# Fitting a minibinder to a Helicobacter CinA protein

A phenylalanine near the end of the target's last helix meets four side chains of the starting binder, three of them aromatic. The target is a CinA family protein from Helicobacter anatolicus, possibly a single domain of it, and the binder has 91 residues. All structures and binding effects here are computed, and none has been measured.

Target sequence: MKKNFSNAQKIVKKLIETKQTISCAESFTGGLISHCISQIPNASQCFYGGIVSYSNQAKNTLLFVPDLAIKKFNAVSKEVLELMLNGALKQFHTDFALASTGFAGPDGENVGKIFLGIKHKNGEKRLMEYHLNGDRRQIQTQGCILILQEFLLYLNFFSKTS

Starting binder: MSEKYSDEPFKSYDDFIAFLADILGELPKSGFFPGTFKPGRPLTPKQKEAKEKLLDKIIELSEQDLTKKEFYEKLAESRDEYFAAFEEDEQ

Co-folded model of the target and the binder:
Amino acid sequence: MKKNFSNAQKIVKKLIETKQTISCAESFTGGLISHCISQIPNASQCFYGGIVSYSNQAKNTLLFVPDLAIKKFNAVSKEVLELMLNGALKQFHTDFALASTGFAGPDGENVGKIFLGIKHKNGEKRLMEYHLNGDRRQIQTQGCILILQEFLLYLNFFSKTS
Amino acid sequence: MSEKYSDEPFKSYDDFIAFLADILGELPKSGFFPGTFKPGRPLTPKQKEAKEKLLDKIIELSEQDLTKKEFYEKLAESRDEYFAAFEEDEQ
Repeated sequence: MKKNFSNAQKIVKKLIETKQTISCAESFTGGLISHCISQIPNASQCFYGGIVSYSNQAKNTLLFVPDLAIKKFNAVSKEVLELMLNGALKQFHTDFALASTGFAGPDGENVGKIFLGIKHKNGEKRLMEYHLNGDRRQIQTQGCILILQEFLLYLNFFSKTS
Repeated sequence: MSEKYSDEPFKSYDDFIAFLADILGELPKSGFFPGTFKPGRPLTPKQKEAKEKLLDKIIELSEQDLTKKEFYEKLAESRDEYFAAFEEDEQ
């Protein structure tokens, strides 16, 4: 968790300095990404909020993910991940959204298969698939570490395209 | 001593990702980031350490206003350690 705190501090500082905003659409991470960001002092200047869309119904009603897309692609897919990102951008009207969906286990055939995503309101995106080892808590924690690392890296180069 | 890269800055995130793909080869199939693309075997402790050091170094360097040449040169030790850690498992 020390790495998450350090990375979250850098993310919040960068977003405040550039006057950009972020929201989250979380599934298997259960609010952990939003927690890591919101624990940073002054995070309310850039972090507008998050939705823990843990069920398919929540993805549909809160993030506008079509039921047919979930049936066609599965909730744990790049396709549904991007729809969750679109939903967060629309719901919160932020510059960026982060999203997570995946199988944290302990039951099932695909434990450790996760998708993490970053999207800017201009359409730029990074959708990532990971296959992690570990128990449920380790998968959730590793997912949070990975998305914060990926987002910090993304932010460090994003402003160079303006 | 490769002189693959000039003293030019990175132009965009896509330019940076292309640079990373080039210096690391295609992204490793056993996962540059844990679990990328395909299911893989669990990493050994040495492989996990080398990967984490490489990623931490990439993030550290990305916070600096470095040219492509400077980035490549400053990453070299971590990159070599990473490749060495995975070379032992490719019998």

Each trial mutates the incumbent, the best binder so far, and is compared with it. Mutated residues always belong to the binder.

## Trial 1

Loop residue Gly35 grazes target His131 and Leu132, while Pro39 rests on His131. What do Gly35Tyr and Pro39Ser do together?

Predicted affinity is essentially unchanged, and the starting design remains the incumbent. Tyr35 lies against target Tyr130 and Leu146, but Ser39 has no lasting partner, so gain and loss may cancel.

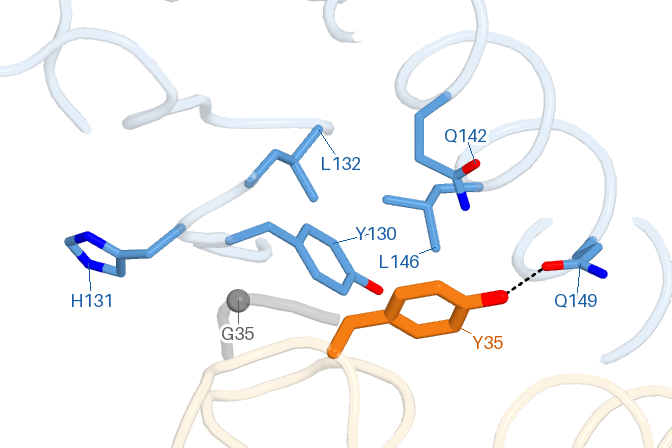
Gly35Tyr near target Tyr130 and Leu146, with the old side chain gray, the new one orange and target residues blue. Here and below, any dashes link polar atoms that lie close in one sampled model; the discussion ignores those that don't recur across predictions.

## Trial 2

In helix 1, Tyr13 hydrogen-bonds to target Arg126 and contacts Leu153, Tyr154 and Phe157. In helix 2, Ser62 hydrogen-bonds to target Asn156 and touches Phe157. How do Tyr13Met and Ser62Ala fare?

Predicted affinity decreases sharply, and both are discarded. The complex cannot be modelled reliably, so the new contacts are unknown. Losing two hydrogen-bonding groups and a broad ring is a plausible cause.

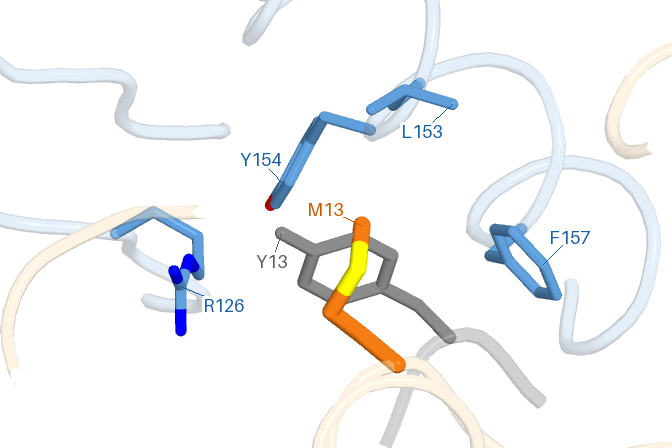
Tyr13Met beside target Arg126, Leu153, Tyr154 and Phe157.

## Trial 3

Leu43 in the loop and Glu52 in helix 2 have no regular target partners, and Ile58 only brushes target Leu153. What follows from Leu43Met, Glu52Arg and Ile58Leu?

The incumbent stays, because predicted affinity decreases. Met43 grazes target Asn133, Arg52 finds no partner, and Leu58 still just reaches Leu153. These contacts do not explain the decline.

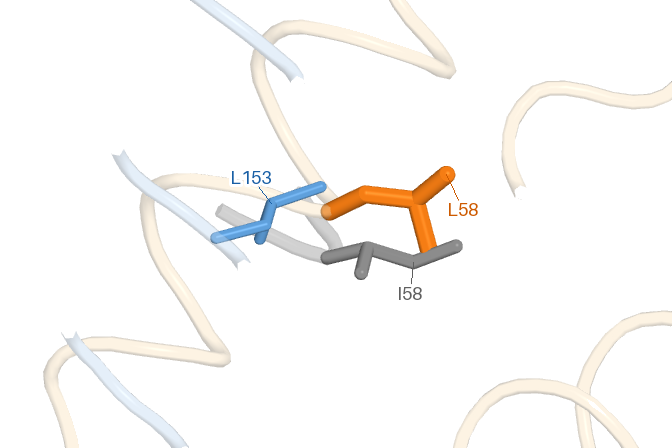
Ile58Leu next to target Leu153.

## Trial 4

Phe16 in helix 1 sits against target Leu153 and Phe157, loop residue Phe33 against Glu150, and Asp56 in helix 2 forms a salt bridge with target Lys3. What is the effect of Phe16Lys, Phe33Trp and Asp56Val?

A large decrease in predicted affinity rules them out, and no trustworthy pose emerges. Putting a charge on a hydrophobic patch, enlarging a ring and removing a salt bridge could each contribute.

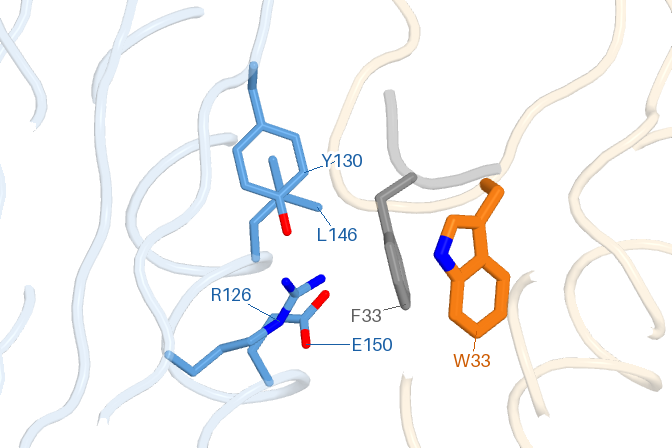
Phe33Trp among target Arg126, Tyr130, Leu146 and Glu150.

## Trial 5

Phe10, just before helix 1, touches target Phe157, and Glu63 in helix 2 pairs with target Lys10. Where do Phe10Ile and Glu63Ile lead?

Predicted affinity decreases, and neither is kept. With the pose uncertain, the reason is a guess: isoleucine may replace a flat ring poorly at position 10, or suit the polar surroundings of position 63 badly.

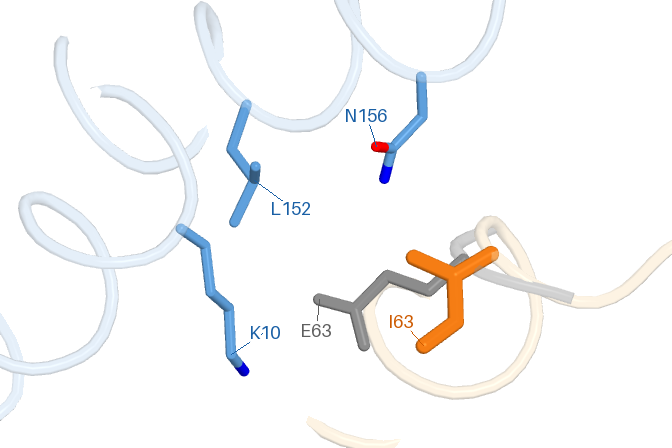
Glu63Ile near target Lys10, Leu152 and Asn156.

## Trial 6

Phe16 covers target Leu153 and Phe157, whereas loop residue Pro34 has no consistent partner. What comes of Phe16Tyr and Pro34Arg?

Predicted affinity holds about level, so the incumbent stands. Tyr16 keeps both contacts, and Arg34 makes none that lasts. Position 16 appears to accept an added hydroxyl when the ring is preserved.

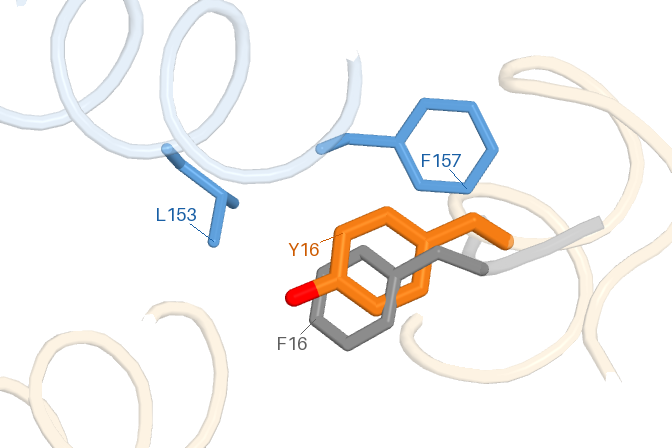
Phe16Tyr against target Leu153 and Phe157.

## Trial 7

In the loop, Phe33 meets target Glu150, Pro39 meets target His131, and Pro34 is unengaged. How does the binder respond to Phe33Tyr, Pro34Gly and Pro39Val?

The set is dropped after a decrease in predicted affinity. Tyr33 reaches target Leu146 and Gln149 and makes a hydrogen bond with Glu150 involving the backbone. Gly34 skims Tyr130, and Val39 lets go of His131. Replacing two prolines may leave the loop too flexible.

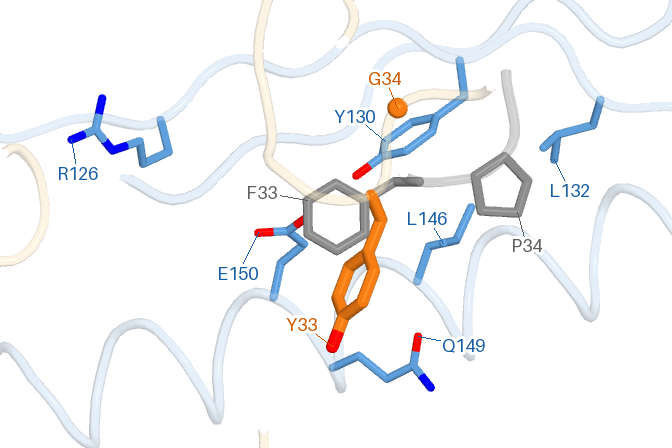
Phe33Tyr and Pro34Gly near target Tyr130, Leu146, Gln149 and Glu150.

## Trial 8

Neither Lys48 nor Glu52, both in helix 2, has a lasting target contact. What happens with Lys48Phe and Glu52Arg?

Predicted affinity increases greatly, giving a new incumbent. Phe48 settles among target Leu132, Gln142, Ile145 and Leu146. Arg52 lies along Ile145 and forms a backbone-mediated hydrogen bond with Gln149, despite approaching the like-charged target Lys3. The pose shifts, bringing binder Phe32 onto target Phe115, Leu127 and Glu129.

Burying a ring on this largely hydrophobic patch probably helps. Arg52 found no partner in trial 3, so its role may depend on Phe48, though that mutation is never tried alone.

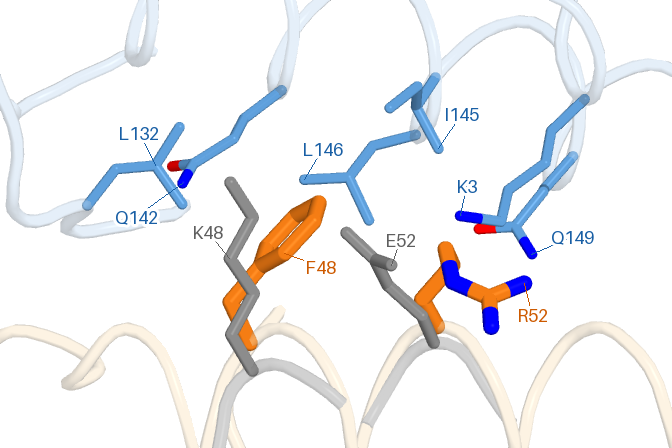
Lys48Phe and Glu52Arg near target Lys3, Leu132, Ile145 and Leu146, with the old binder laid onto the new pose.

## Trial 9

Tyr13 now contacts target Arg126, Tyr154 and Phe157, and Ile59 in helix 2 fits against target Gln149, Leu152 and Leu153. What do Tyr13Ser and Ile59Phe bring?

Predicted affinity decreases steeply, and the incumbent is retained. Ser13 hydrogen-bonds to the backbone of target Phe157 and touches Thr161. Phe59 keeps Leu152 but turns toward target Lys10, Lys14 and Asn156, while binder Phe10 and Phe16 each lose a contact. Serine may be too short and phenylalanine too bulky for their places.

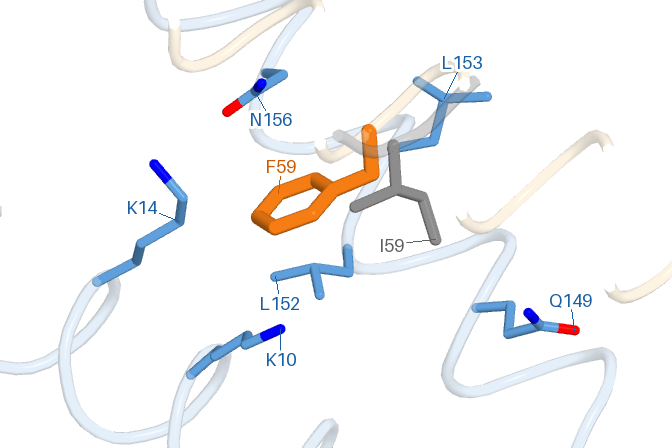
Ile59Phe among target Lys10, Lys14, Leu152 and Asn156.

## Trial 10

Loop residue Arg41 brushes target His131, and Asp56 hydrogen-bonds to target Gln149. What is the result of Arg41Lys and Asp56Arg?

Both are rejected, as predicted affinity decreases by a wide margin. Lys41 behaves much as the arginine did, but Arg56 gives up the hydrogen bond and puts a positive charge near target Lys3. That reversal is the likelier cause.

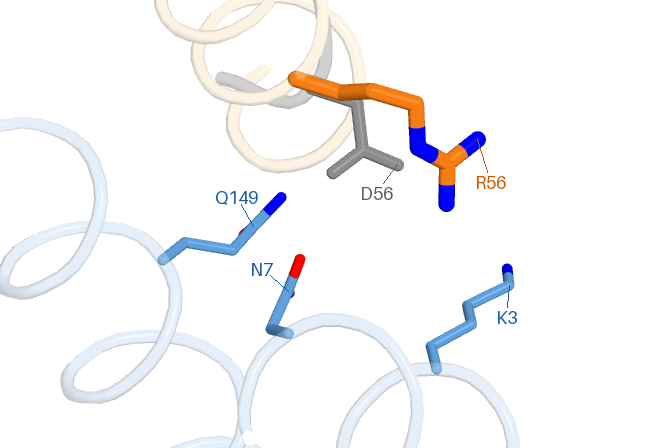
Asp56Arg near target Lys3, Asn7 and Gln149.

## Trial 11

Along helix 2, Phe48 occupies the patch around target Ile145, Leu55 contacts Gln149 and Glu150, and Ile59 contacts Gln149, Leu152 and Leu153. How do Phe48Asp, Leu55Lys and Ile59Val play out?

The decrease in predicted affinity is large, and none is kept. Asp48 disengages, Lys55 moves to target Leu146, and Val59 only skims its neighbours. The pose shifts, pulling binder Phe32 off target Phe115 and Leu127. The helix has probably lost too much hydrophobic surface.

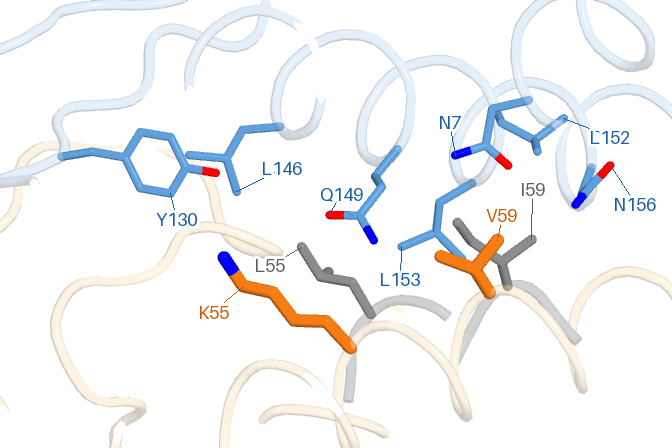
Ile59Val and Leu55Lys near target Leu146, Gln149, Leu152 and Leu153.

## Trial 12

On the same helix, Lys51 leans on target Tyr130, Asp56 bonds to Gln149, and Glu63 pairs with Lys10. What about Lys51Arg, Asp56Tyr and Glu63Asn?

Predicted affinity decreases markedly, leaving the incumbent in place. Arg51 and Tyr56 make only glancing contacts, and Asn63 trades the salt bridge for a hydrogen bond to target Asn156. Every replacement of Asp56 so far accompanies a large decline, which suggests the small acid matters.

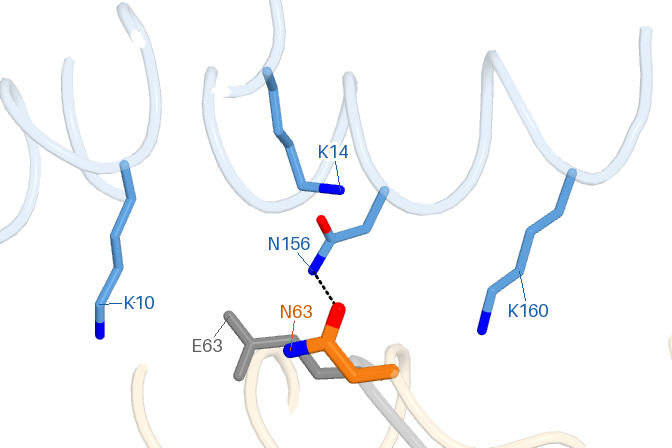
Glu63Asn near target Lys10, Lys14, Asn156 and Lys160.

## Trial 13

Gly35 and Leu43 tie the loop to a target strand through backbone-to-backbone hydrogen bonds with Glu129 and His131, respectively. What do Gly35Val and Leu43Ser change?

Predicted affinity decreases, so both are set aside. Ser43 keeps its bond, but Val35 loses its own, and binder Phe32 leaves target Phe115 and Glu129. A branched side chain may disturb the loop's fit in this pose.

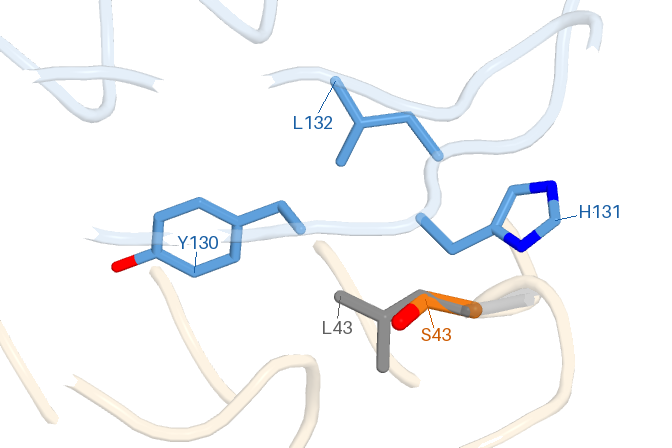
Leu43Ser beside target Tyr130, His131 and Leu132.

## Trial 14

Loop residue Gly40 has no steady partner, Leu43 bonds to the backbone of target His131, and Ile58 touches target Leu153. How do Gly40Ser, Leu43Met and Ile58Glu compare?

Predicted affinity increases, and all three enter the incumbent. Ser40 stays unengaged, Met43 keeps the backbone bond, and Glu58 still touches Leu153, while binder Gly35 loses its bond to target Glu129. The contacts offer no clear reason for the gain, and Leu43Met was also part of the decline in trial 3.

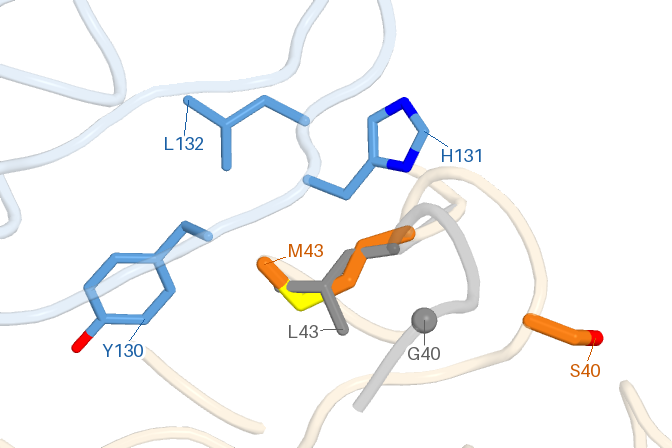
Leu43Met and Gly40Ser near target Tyr130, His131 and Leu132.

## Trial 15

Thr36 in the loop touches target Tyr130, Met43 bonds to His131, and Arg52 contacts target Lys3, Ile145 and Gln149. What follows from Thr36Asn, Met43Thr and Arg52Tyr?

A steep decrease in predicted affinity eliminates the set. Asn36 detaches, and Thr43 bonds to target Asn133 instead of His131. Tyr52 engages target Gln142, Ile145, Leu146 and Gln149, but binder Phe48 loses Ile145. The loop may be slipping, or the two rings may compete for one patch.

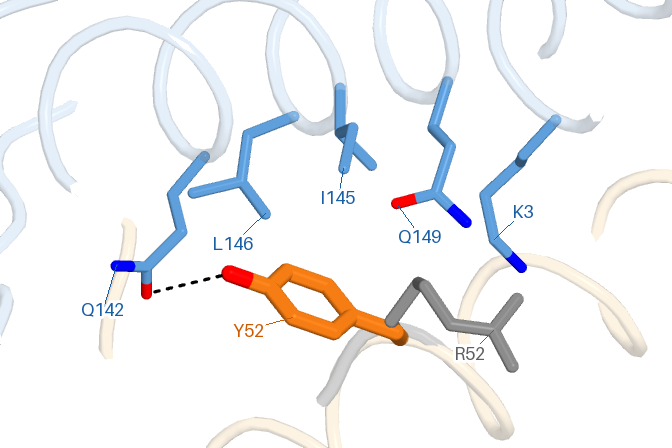
Arg52Tyr among target Gln142, Ile145, Leu146 and Gln149.

## Trial 16

Phe33 grazes target Leu127 and Met128, Leu55 rests against Gln149 and Glu150, and Glu63 pairs with Lys10. Where do Phe33Tyr, Leu55Arg and Glu63Asn leave the design?

Predicted affinity decreases substantially, and the incumbent survives. Tyr33 gains a backbone bond to target Leu127, Arg55 a salt bridge to Glu150, and Asn63 a bond to Asn156, while binder Glu58 loses target Leu153. As trial 11 also hints, a charge at position 55 may cost more to bury than it repays.

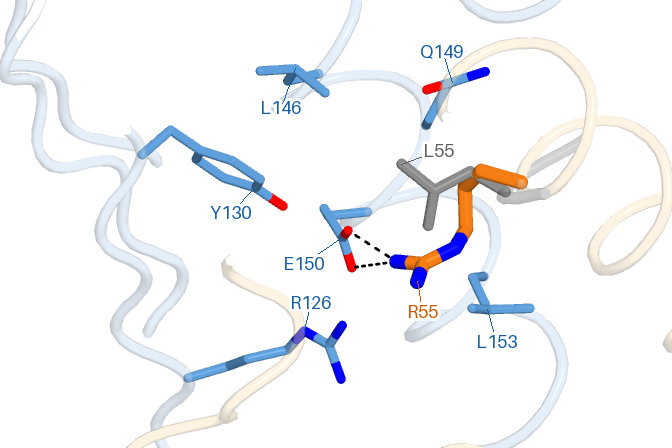
Leu55Arg near target Gln149, Glu150 and Leu153.

## Trial 17

In helix 1, Tyr13 contacts target Arg126, Tyr154 and Phe157, and Ile17 touches Arg126. Glu63 still pairs with target Lys10. What do Tyr13Arg, Ile17Trp and Glu63Gln produce?

This variant becomes the incumbent, with an increase in predicted affinity. Arg13 forms a salt bridge with target Glu124 and lies against Phe158, while Trp17 spreads over Arg126, Leu153 and Tyr154. Gln63 just brushes Asn156, so the Lys10 salt bridge seems dispensable here.

Tryptophan may take over the tyrosine's aromatic role, freeing position 13 for a charge pair. The methionine and serine variants had no such replacement ring.

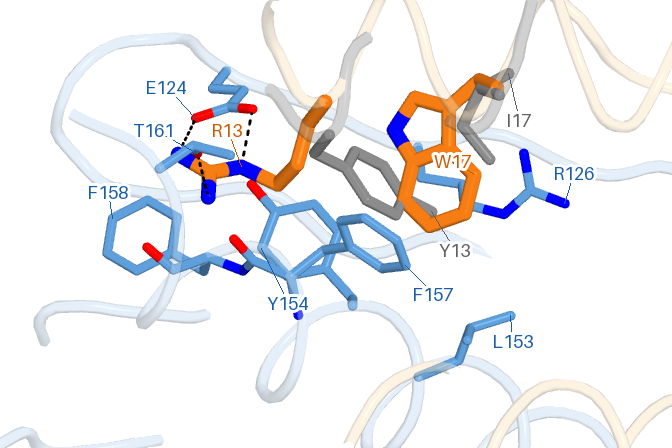
Tyr13Arg and Ile17Trp near target Glu124, Arg126, Tyr154 and Phe158.

## Trial 18

Trp17 covers target Arg126, Leu153 and Tyr154. In the loop, Phe32 nestles among target Lys78, Leu81, Phe115, Leu127 and Met128, and Arg41 skims His131. What is the effect of Trp17Gln, Phe32Asp and Arg41Asn?

Predicted affinity decreases, and none is adopted. Gln17 retains only Arg126, now with a hydrogen bond, Asp32 disengages, and Asn41 still skims His131. Binder Phe33 and Gly35 lose their backbone bonds to the target strand, suggesting that the Phe32 ring helps anchor the loop.

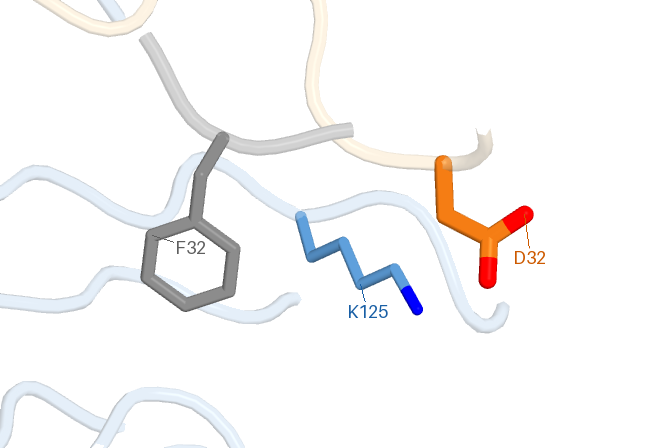
Phe32Asp with target Lys125, the old binder laid onto the new pose.

## What the target wants

The best design overall comes from trial 17, with a confidently modelled interface and much higher predicted affinity than the start. It carries Tyr13Arg, Ile17Trp, Gly40Ser, Leu43Met, Lys48Phe, Glu52Arg, Ile58Glu and Glu63Gln.

Final binder: MSEKYSDEPFKSRDDFWAFLADILGELPKSGFFPGTFKPSRPMTPKQFEAKRKLLDKEIELSQQDLTKKEFYEKLAESRDEYFAAFEEDEQ

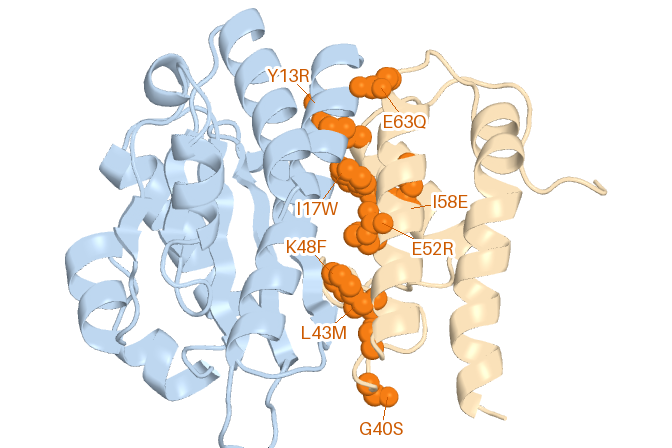
The final complex, with the target pale blue, the binder pale orange and side chains that differ from the start as orange spheres.

Because mutations come in groups, single-position preferences are inferences. The predictions favor aromatic side chains in three places: binder positions 10, 16 and 17 around target Leu153, Tyr154 and Phe157, position 48 on target Ile145 and Leu146, and position 32 by target Leu81, Phe115 and Leu127. Between them, binder Leu55 and Ile59 supply medium-sized aliphatic chains along the target's last helix.

Among polar binder residues, the predictions favor Asp56 for target Lys3 and Gln149, Ser62 for Asn156, Arg52 alongside Phe48, and Arg13 for target Glu124 when Trp17 is present. They also favor a loop whose backbone at positions 33, 35 and 43 pairs with target Leu127, Glu129 and His131.

They disfavor charges at binder positions 16, 32, 48 and 55, replacing Asp56, resizing Ile59, and larger rings at position 33. New hydrogen bonds or salt bridges are not expected to be enough when they displace close hydrophobic packing.